Client: The target is a putative bacterial pre-16S rRNA nuclease: MKPRVLGIDFGTVRIGIAISDPLGMTAQPKPFIKQSETSFSEIIQLVNDYDIKTIVIGLPKHTRGGHTKKSEEVAEFSEKLKEHITIPIVFRDERFSTQAASKQLSVTGLNQKKQKTKIDSQAAAFVLQGYLDQI

The starting design is a 77-residue minibinder: SRRKRRLKKILDMFKEAMEPLSPEAREFFERLKKRVDNLSAGQLARKVERFIRKQMPPGRRREKLLKEARKLFREAQ

Here is the predicted structure of the unmutated complex.
Amino acid sequence: MKPRVLGIDFGTVRIGIAISDPLGMTAQPKPFIKQSETSFSEIIQLVNDYDIKTIVIGLPKHTRGGHTKKSEEVAEFSEKLKEHITIPIVFRDERFSTQAASKQLSVTGLNQKKQKTKIDSQAAAFVLQGYLDQI
Amino acid sequence: SRRKRRLKKILDMFKEAMEPLSPEAREFFERLKKRVDNLSAGQLARKVERFIRKQMPPGRRREKLLKEARKLFREAQ
């Protein structure tokens, strides 16, 4: 059984979640976590329940025309998360993960509301899948 | 038996790994789990490998799955 990996697509409203399978082959989208006062405890519960050994967080690698507010928010999120966990956090380029997730979901024929609630976790899965394919 | 439980666990691992890759994976592995009493680890391995080759295009991910199938079922013999 391979070490499990948690993929995160950070957002100010919703946190996209993906977890690797027991063979370390595929990134599997999970229900998103709504941002709230319990968000970190929900993530910690996932880490414990799945015995997660690595967290992969999507991070925009290239910014144009200004401040990298999203990358600052991701960095702040990761620093707060480190206060609760000791496992490694790896950042991975997510430039096209949300776009790819949105395109894939539109092909499935899901209504707009369902697509919006699944896009975050599909984006997390694309980021995590890139990590799994590289290692 | 302990061996049967081990083989079913291996099949569950492949089911979880392949569900995002194949719409047929859940049904295939659930059916195969019902046959564990009547199949050797080697027979199970060959059936799983054939399914992987049928469902996945050639590439690194397919080869990793095939390698894991050969390893895990060999260890469960």

Where do they meet?

Consultant: The site centers on the target's D21 to T26 loop, with strand residues A27 and Q28, helical residues Q129 and L132 to Q134, and M1, K2, R4 and I135 near the chain ends. The binder faces it with helices 1 and 4. All structures and binding outcomes here are computed, not measured. Each design is compared with the reference, meaning the best so far, initially the starting sequence.

Client: Does L65E raise predicted binding?

Consultant: It doesn't; it lowers it sharply. The binder's L65, on helix 4, packs against the target's M25, whereas the glutamate design has no reliable modelled pose. A charge is probably a poor partner for that greasy methionine.

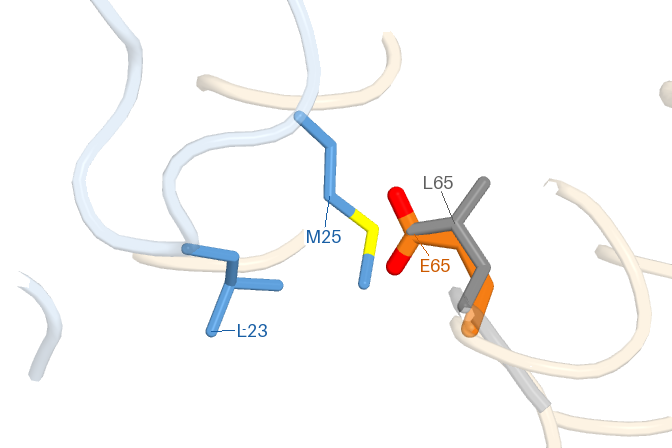
L65E near the target's L23 and M25, with the old side chain gray, the new one orange and target residues blue. Dashes in these pictures mark polar contacts in a single prediction; the discussion ignores those that don't recur across predictions.

Client: In which direction does L21V push binding?

Consultant: Downward, in the prediction. L21 on the binder's helix 1 rests against the target's T26. Valine, one carbon shorter, only grazes it, which suggests that reach matters here.

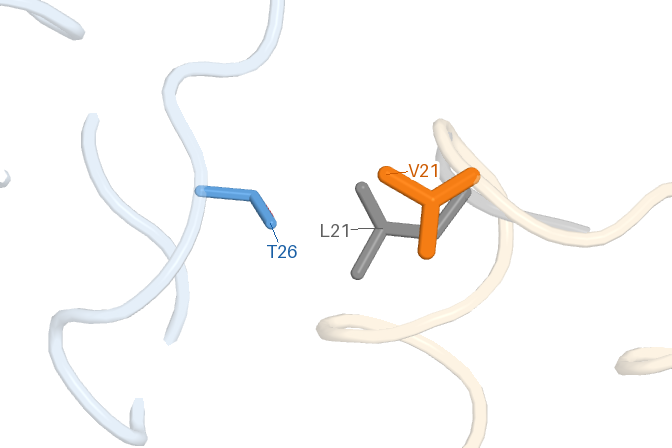
L21V beside the target's T26.

Client: Does M56L impair binding?

Consultant: No; predicted binding is left intact. This binder position lies in a loop, and neither side chain keeps a lasting contact with the target. The binder's P20 picks up packing against the target's T26, without evident benefit, so M56 stays.

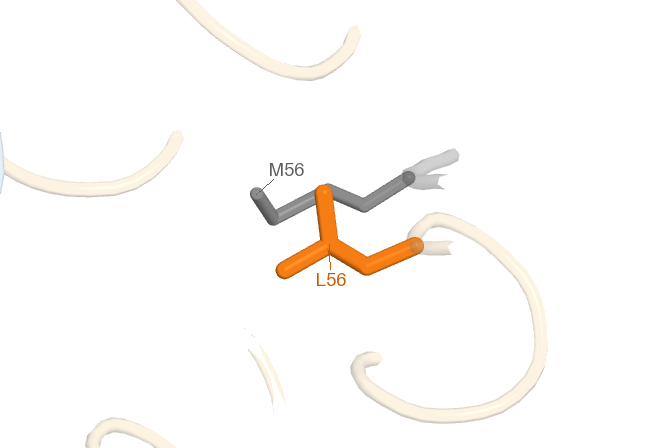
M56L, with no target residue near enough to draw.

Client: What is the verdict on R61M?

Consultant: Neutral, as modelled. R61 on the binder's helix 4 packs against the target's Q129 and forms a salt bridge with D133. Methionine gives up both and leans on the target's M25 instead, perhaps an even trade. The reference keeps R61.

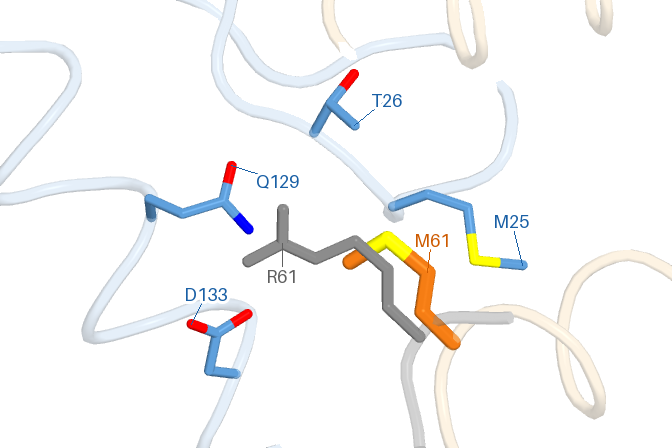
R61M among the target's M25, T26, Q129 and D133.

Client: How does E16D/L65N change affinity?

Consultant: It probably lowers it greatly, as no dependable pose is predicted. In the reference, E16 on helix 1 forms a salt bridge with the target's R4, packs on P22 and makes a backbone hydrogen bond to Q28. Aspartate shortens its reach, while asparagine puts a polar group where the binder's L65 meets the target's M25. Either could be responsible.

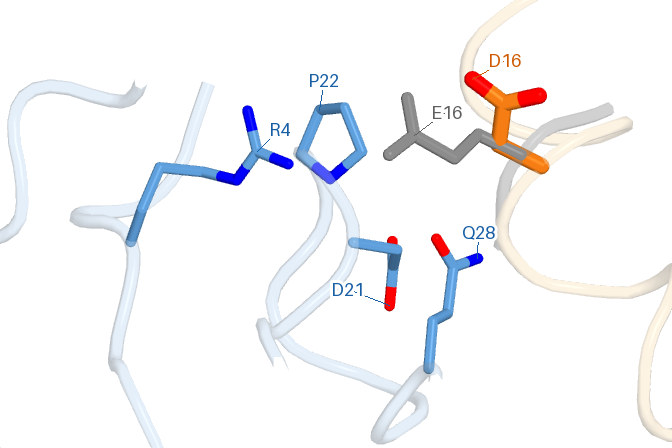
E16D with the target's R4, D21, P22 and Q28.

Client: If the A17R/E68Y variant were made, would it lose grip on the target?

Consultant: Yes, its grip is expected to loosen drastically, and no pose can be trusted. A17 on helix 1 nestles against the target's D21 and L23, with a backbone hydrogen bond to T26, so arginine may be too large. Tyrosine also removes the charge with which E68, on helix 4, pairs with the target's K2 while packing on M25. The two effects can't be separated.

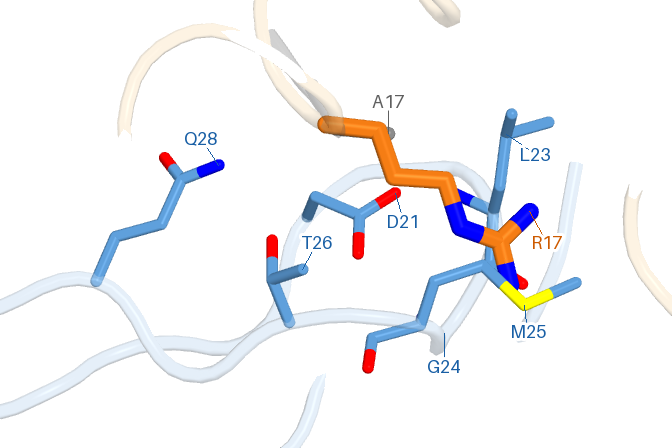
A17R laid onto the earlier design's pose, amid the target's D21, L23, G24, M25, T26 and Q28.

Client: Does L21S raise binding?

Consultant: It doesn't; predicted binding falls. Serine loses leucine's hold on the target's T26. Two hydrogen bonds also disappear, from the binder's A17 backbone to T26 and from its K64 to the target's I135 backbone. As with valine, the side chain seems too short.

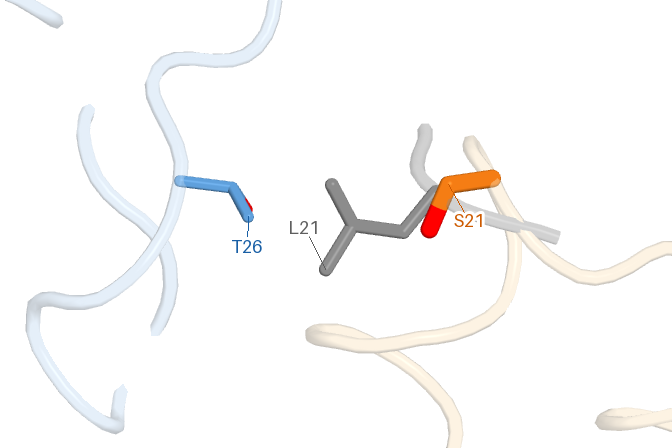
L21S beside the target's T26.

Client: Which way does M13S/K64R push binding?

Consultant: Upward, by the prediction, and this design becomes the reference. On helix 1, serine touches the same target residues as methionine: M1, P22 and L23. On helix 4, arginine keeps lysine's packing on the target's M25, but hydrogen-bonds to the backbone of G24 instead of I135. Its guanidinium group suits backbone carbonyls, though neither mutation can take the credit alone.

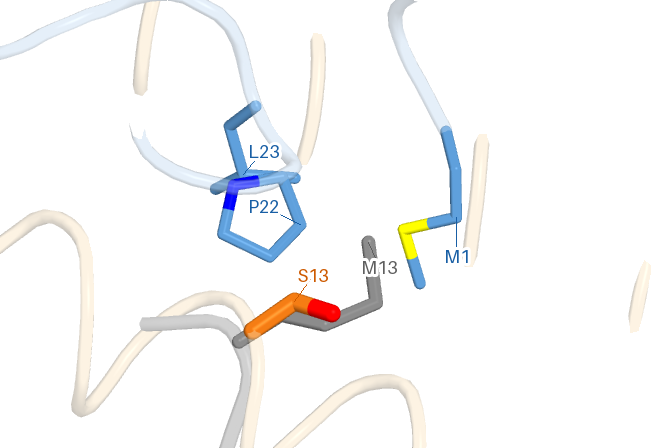
M13S with the target's M1, P22 and L23.

Client: Does L65F impair binding?

Consultant: No, it improves predicted binding, and F65 joins the reference. Like leucine, phenylalanine packs on the target's M25. The unchanged partner doesn't explain the gain, but a broad aromatic ring plausibly covers methionine better.

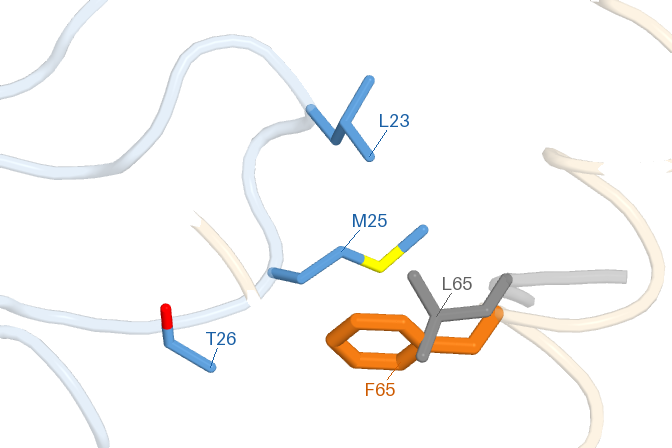
L65F near the target's L23, M25 and T26.

Client: Your verdict on S13L?

Consultant: Beneficial in the prediction, so L13 is carried forward. The target partners are still M1, P22 and L23. All three are nonpolar, and leucine likely suits them better than a small hydroxyl-bearing side chain does.

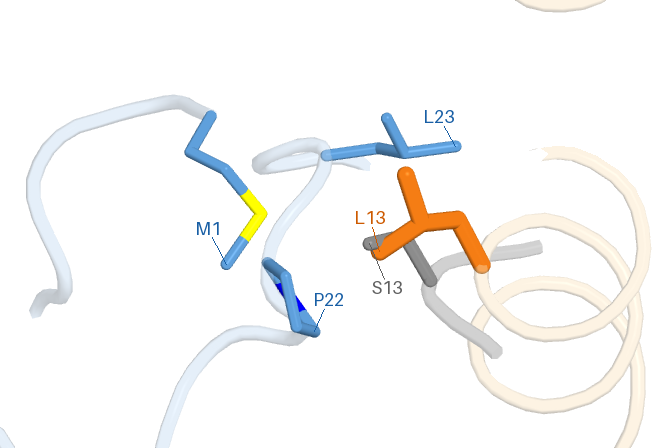
S13L with the target's M1, P22 and L23.

Client: What does A17S/F65L do to affinity?

Consultant: It probably lowers it, going by the prediction. Serine keeps the backbone bond to the target's T26, hydrogen-bonds to D21 where alanine only packs, and touches L23. But F65 in the current reference reaches both M25 and T26 of the target, while leucine reaches only M25, and the binder's E68 loses its M25 contact too. Undoing the earlier gain at 65 could account for the decline, leaving serine's own effect uncertain.

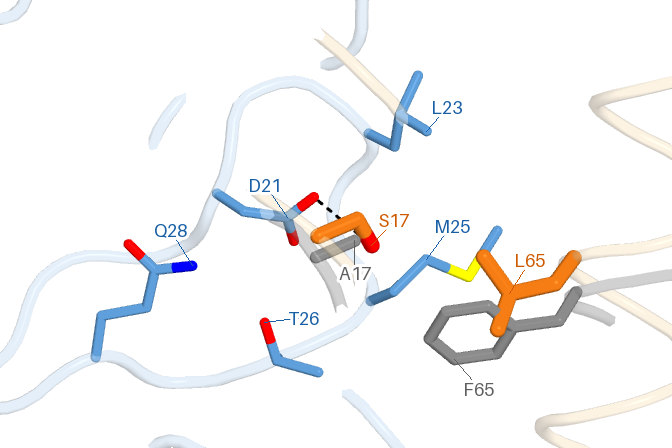
A17S/F65L with the target's D21, L23, M25, T26 and Q28.

Client: Would an A17G/F65L variant lose grip?

Consultant: Yes, its modelled grip loosens greatly. The losses around the binder's L65 and E68 recur, and glycine keeps the backbone bond to the target's T26 but no longer packs on D21. Only position 17 differs from the previous design, so glycine accounts for the steeper fall, perhaps by leaving a gap and making helix 1 more flexible.

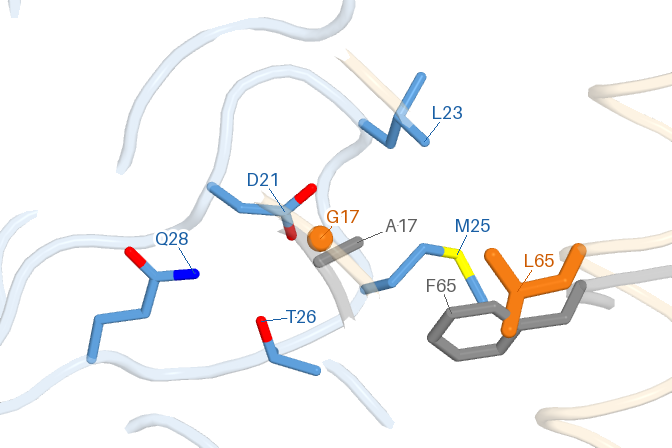
A17G/F65L with the target's D21, L23, M25, T26 and Q28.

Client: Does P20N/L21E raise binding?

Consultant: It doesn't; predicted binding drops steeply. On helix 1, asparagine retains proline's packing on the target's Q28 and adds a hydrogen bond, and glutamate still touches T26. The binder's A17 and E68 gain contact with the target's L23, while its E16 loses the backbone bond to Q28. These contacts hardly explain so large a drop. Losing proline's rigidity or partly burying a charge might.

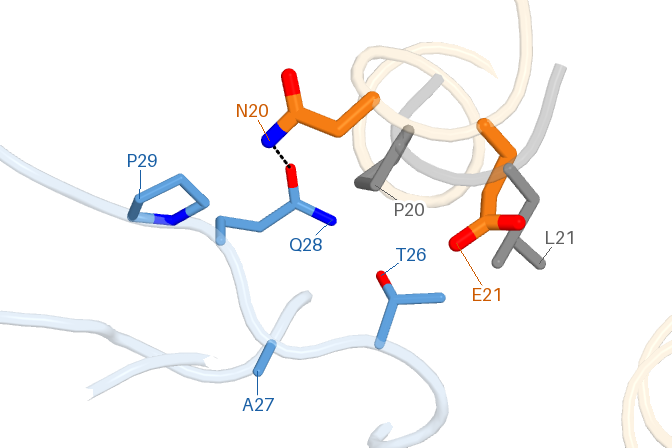
P20N/L21E alongside the target's T26, A27, Q28 and P29.

Client: In which direction does R64M move binding?

Consultant: Downward, as computed. In the current reference, the binder's R64 hydrogen-bonds to the target backbone at both G24 and L132 while packing on M25. Methionine keeps only the packing, so arginine's polar tip appears to matter.

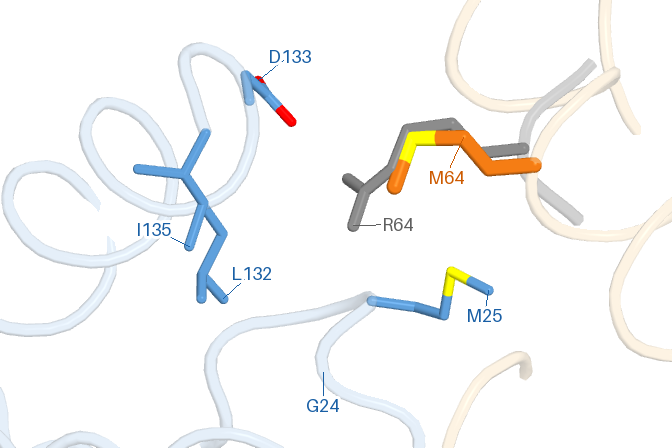
R64M among the target's G24, M25, L132, D133 and I135.

Client: Is binding impaired by F65M?

Consultant: Yes, predicted binding is impaired. Methionine keeps contact with the target's M25 but misses T26, which the ring reaches. Leucine falls short in the same way, suggesting that breadth counts here as well as hydrophobicity.

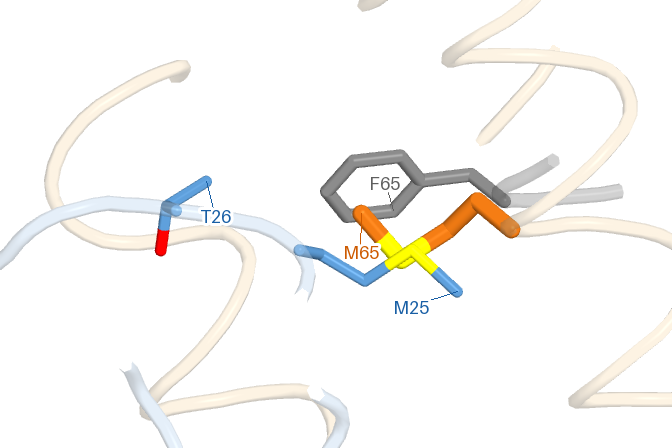
F65M beside the target's M25 and T26.

Client: And the verdict on A17E/E68V?

Consultant: Strongly detrimental in the prediction, with no credible pose. Glutamate would bring bulk and negative charge to where the binder's A17 meets the target's acidic D21. Valine shortens the side chain that packs on the target's M25 and is less at home in a helix. Both could contribute.

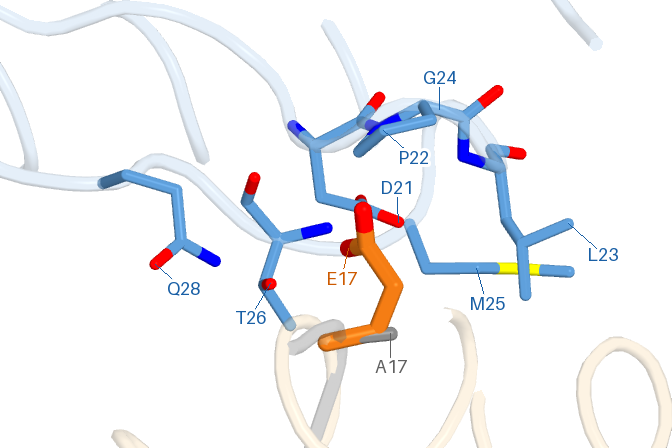
A17E laid onto the earlier design's pose, amid the target's D21 to T26 loop and Q28.

Client: How does R60W/E68R affect affinity?

Consultant: It probably lowers it a great deal, according to the prediction. R60 on helix 4 hydrogen-bonds to the target backbone at D133 and I135, whereas tryptophan merely packs on D133. R68 keeps glutamate's M25 contact and bonds to the target's L23 backbone, but brings positive charge close to its K2. The binder's R61 also loses contact with Q129, and R64 its bond to L132. Lost hydrogen bonds and repulsion are both plausible causes.

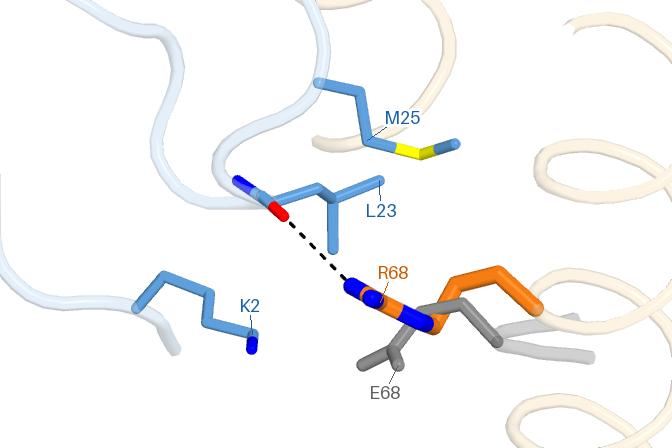
E68R near the target's K2, L23 and M25.

Client: If F14D/E16A were made, would it lose grip?

Consultant: Yes, a far looser grip is expected. F14 on helix 1 packs against the target's L23, which aspartate scarcely reaches. A16 keeps the backbone bond to the target's Q28 but loses glutamate's packing on P22. New contacts from the binder's A17, P20 and L72, to the target's M25, T26 and L23 respectively, don't compensate. Stripping cover from the nonpolar P22 and L23 may be the cost, though neither mutation is isolated.

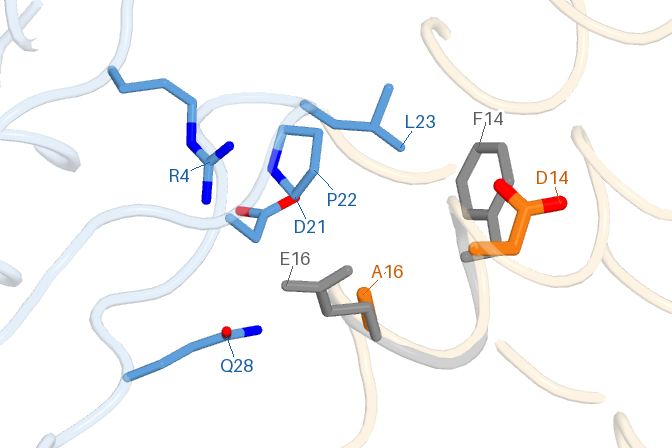
F14D/E16A with the target's R4, D21, P22, L23 and Q28.

Client: Which design is best overall?

Consultant: The one carrying M13L/K64R/L65F, which has a confidently modelled interface and is predicted to bind far better than the start. Its sequence is: SRRKRRLKKILDLFKEAMEPLSPEAREFFERLKKRVDNLSAGQLARKVERFIRKQMPPGRRRERFLKEARKLFREAQ

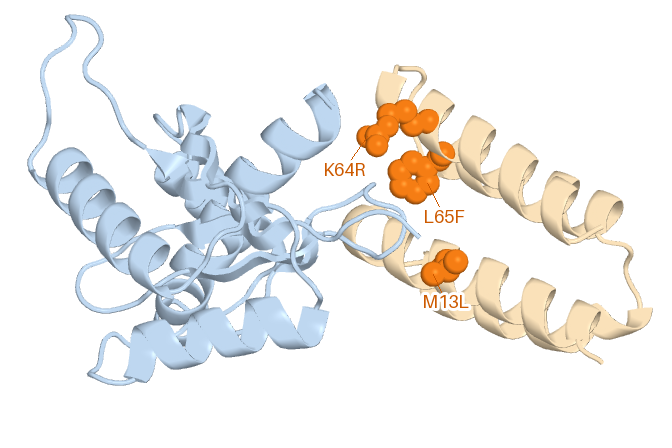
The final complex, with the target pale blue, the binder pale orange and side chains that differ from the start as orange spheres.

Client: So what does this target want from a binder?

Consultant: The predictions favor nonpolar cover for its D21 to T26 loop, flanked by hydrogen bonds to its backbone. On the binder's helix 1, that means leucine at 13 against the target's M1, P22 and L23, and leucine's reach at 21 against T26. On helix 4, it means an aromatic ring at 65 across the target's M25 and T26, and arginine at 64 bonding to G24 and L132. The binder's 56 and 61 each tolerate the substitution tried.

Evidence from paired mutations is less direct, but favors keeping the binder's small A17 against the target's D21, along with F14, E16, P20, R60 and E68. The predictions argue against short side chains at 21, charge at 65 and glycine at 17, and more tentatively against bulk at 17, acids at 14 or 21, and positive charge at 68 beside the target's K2.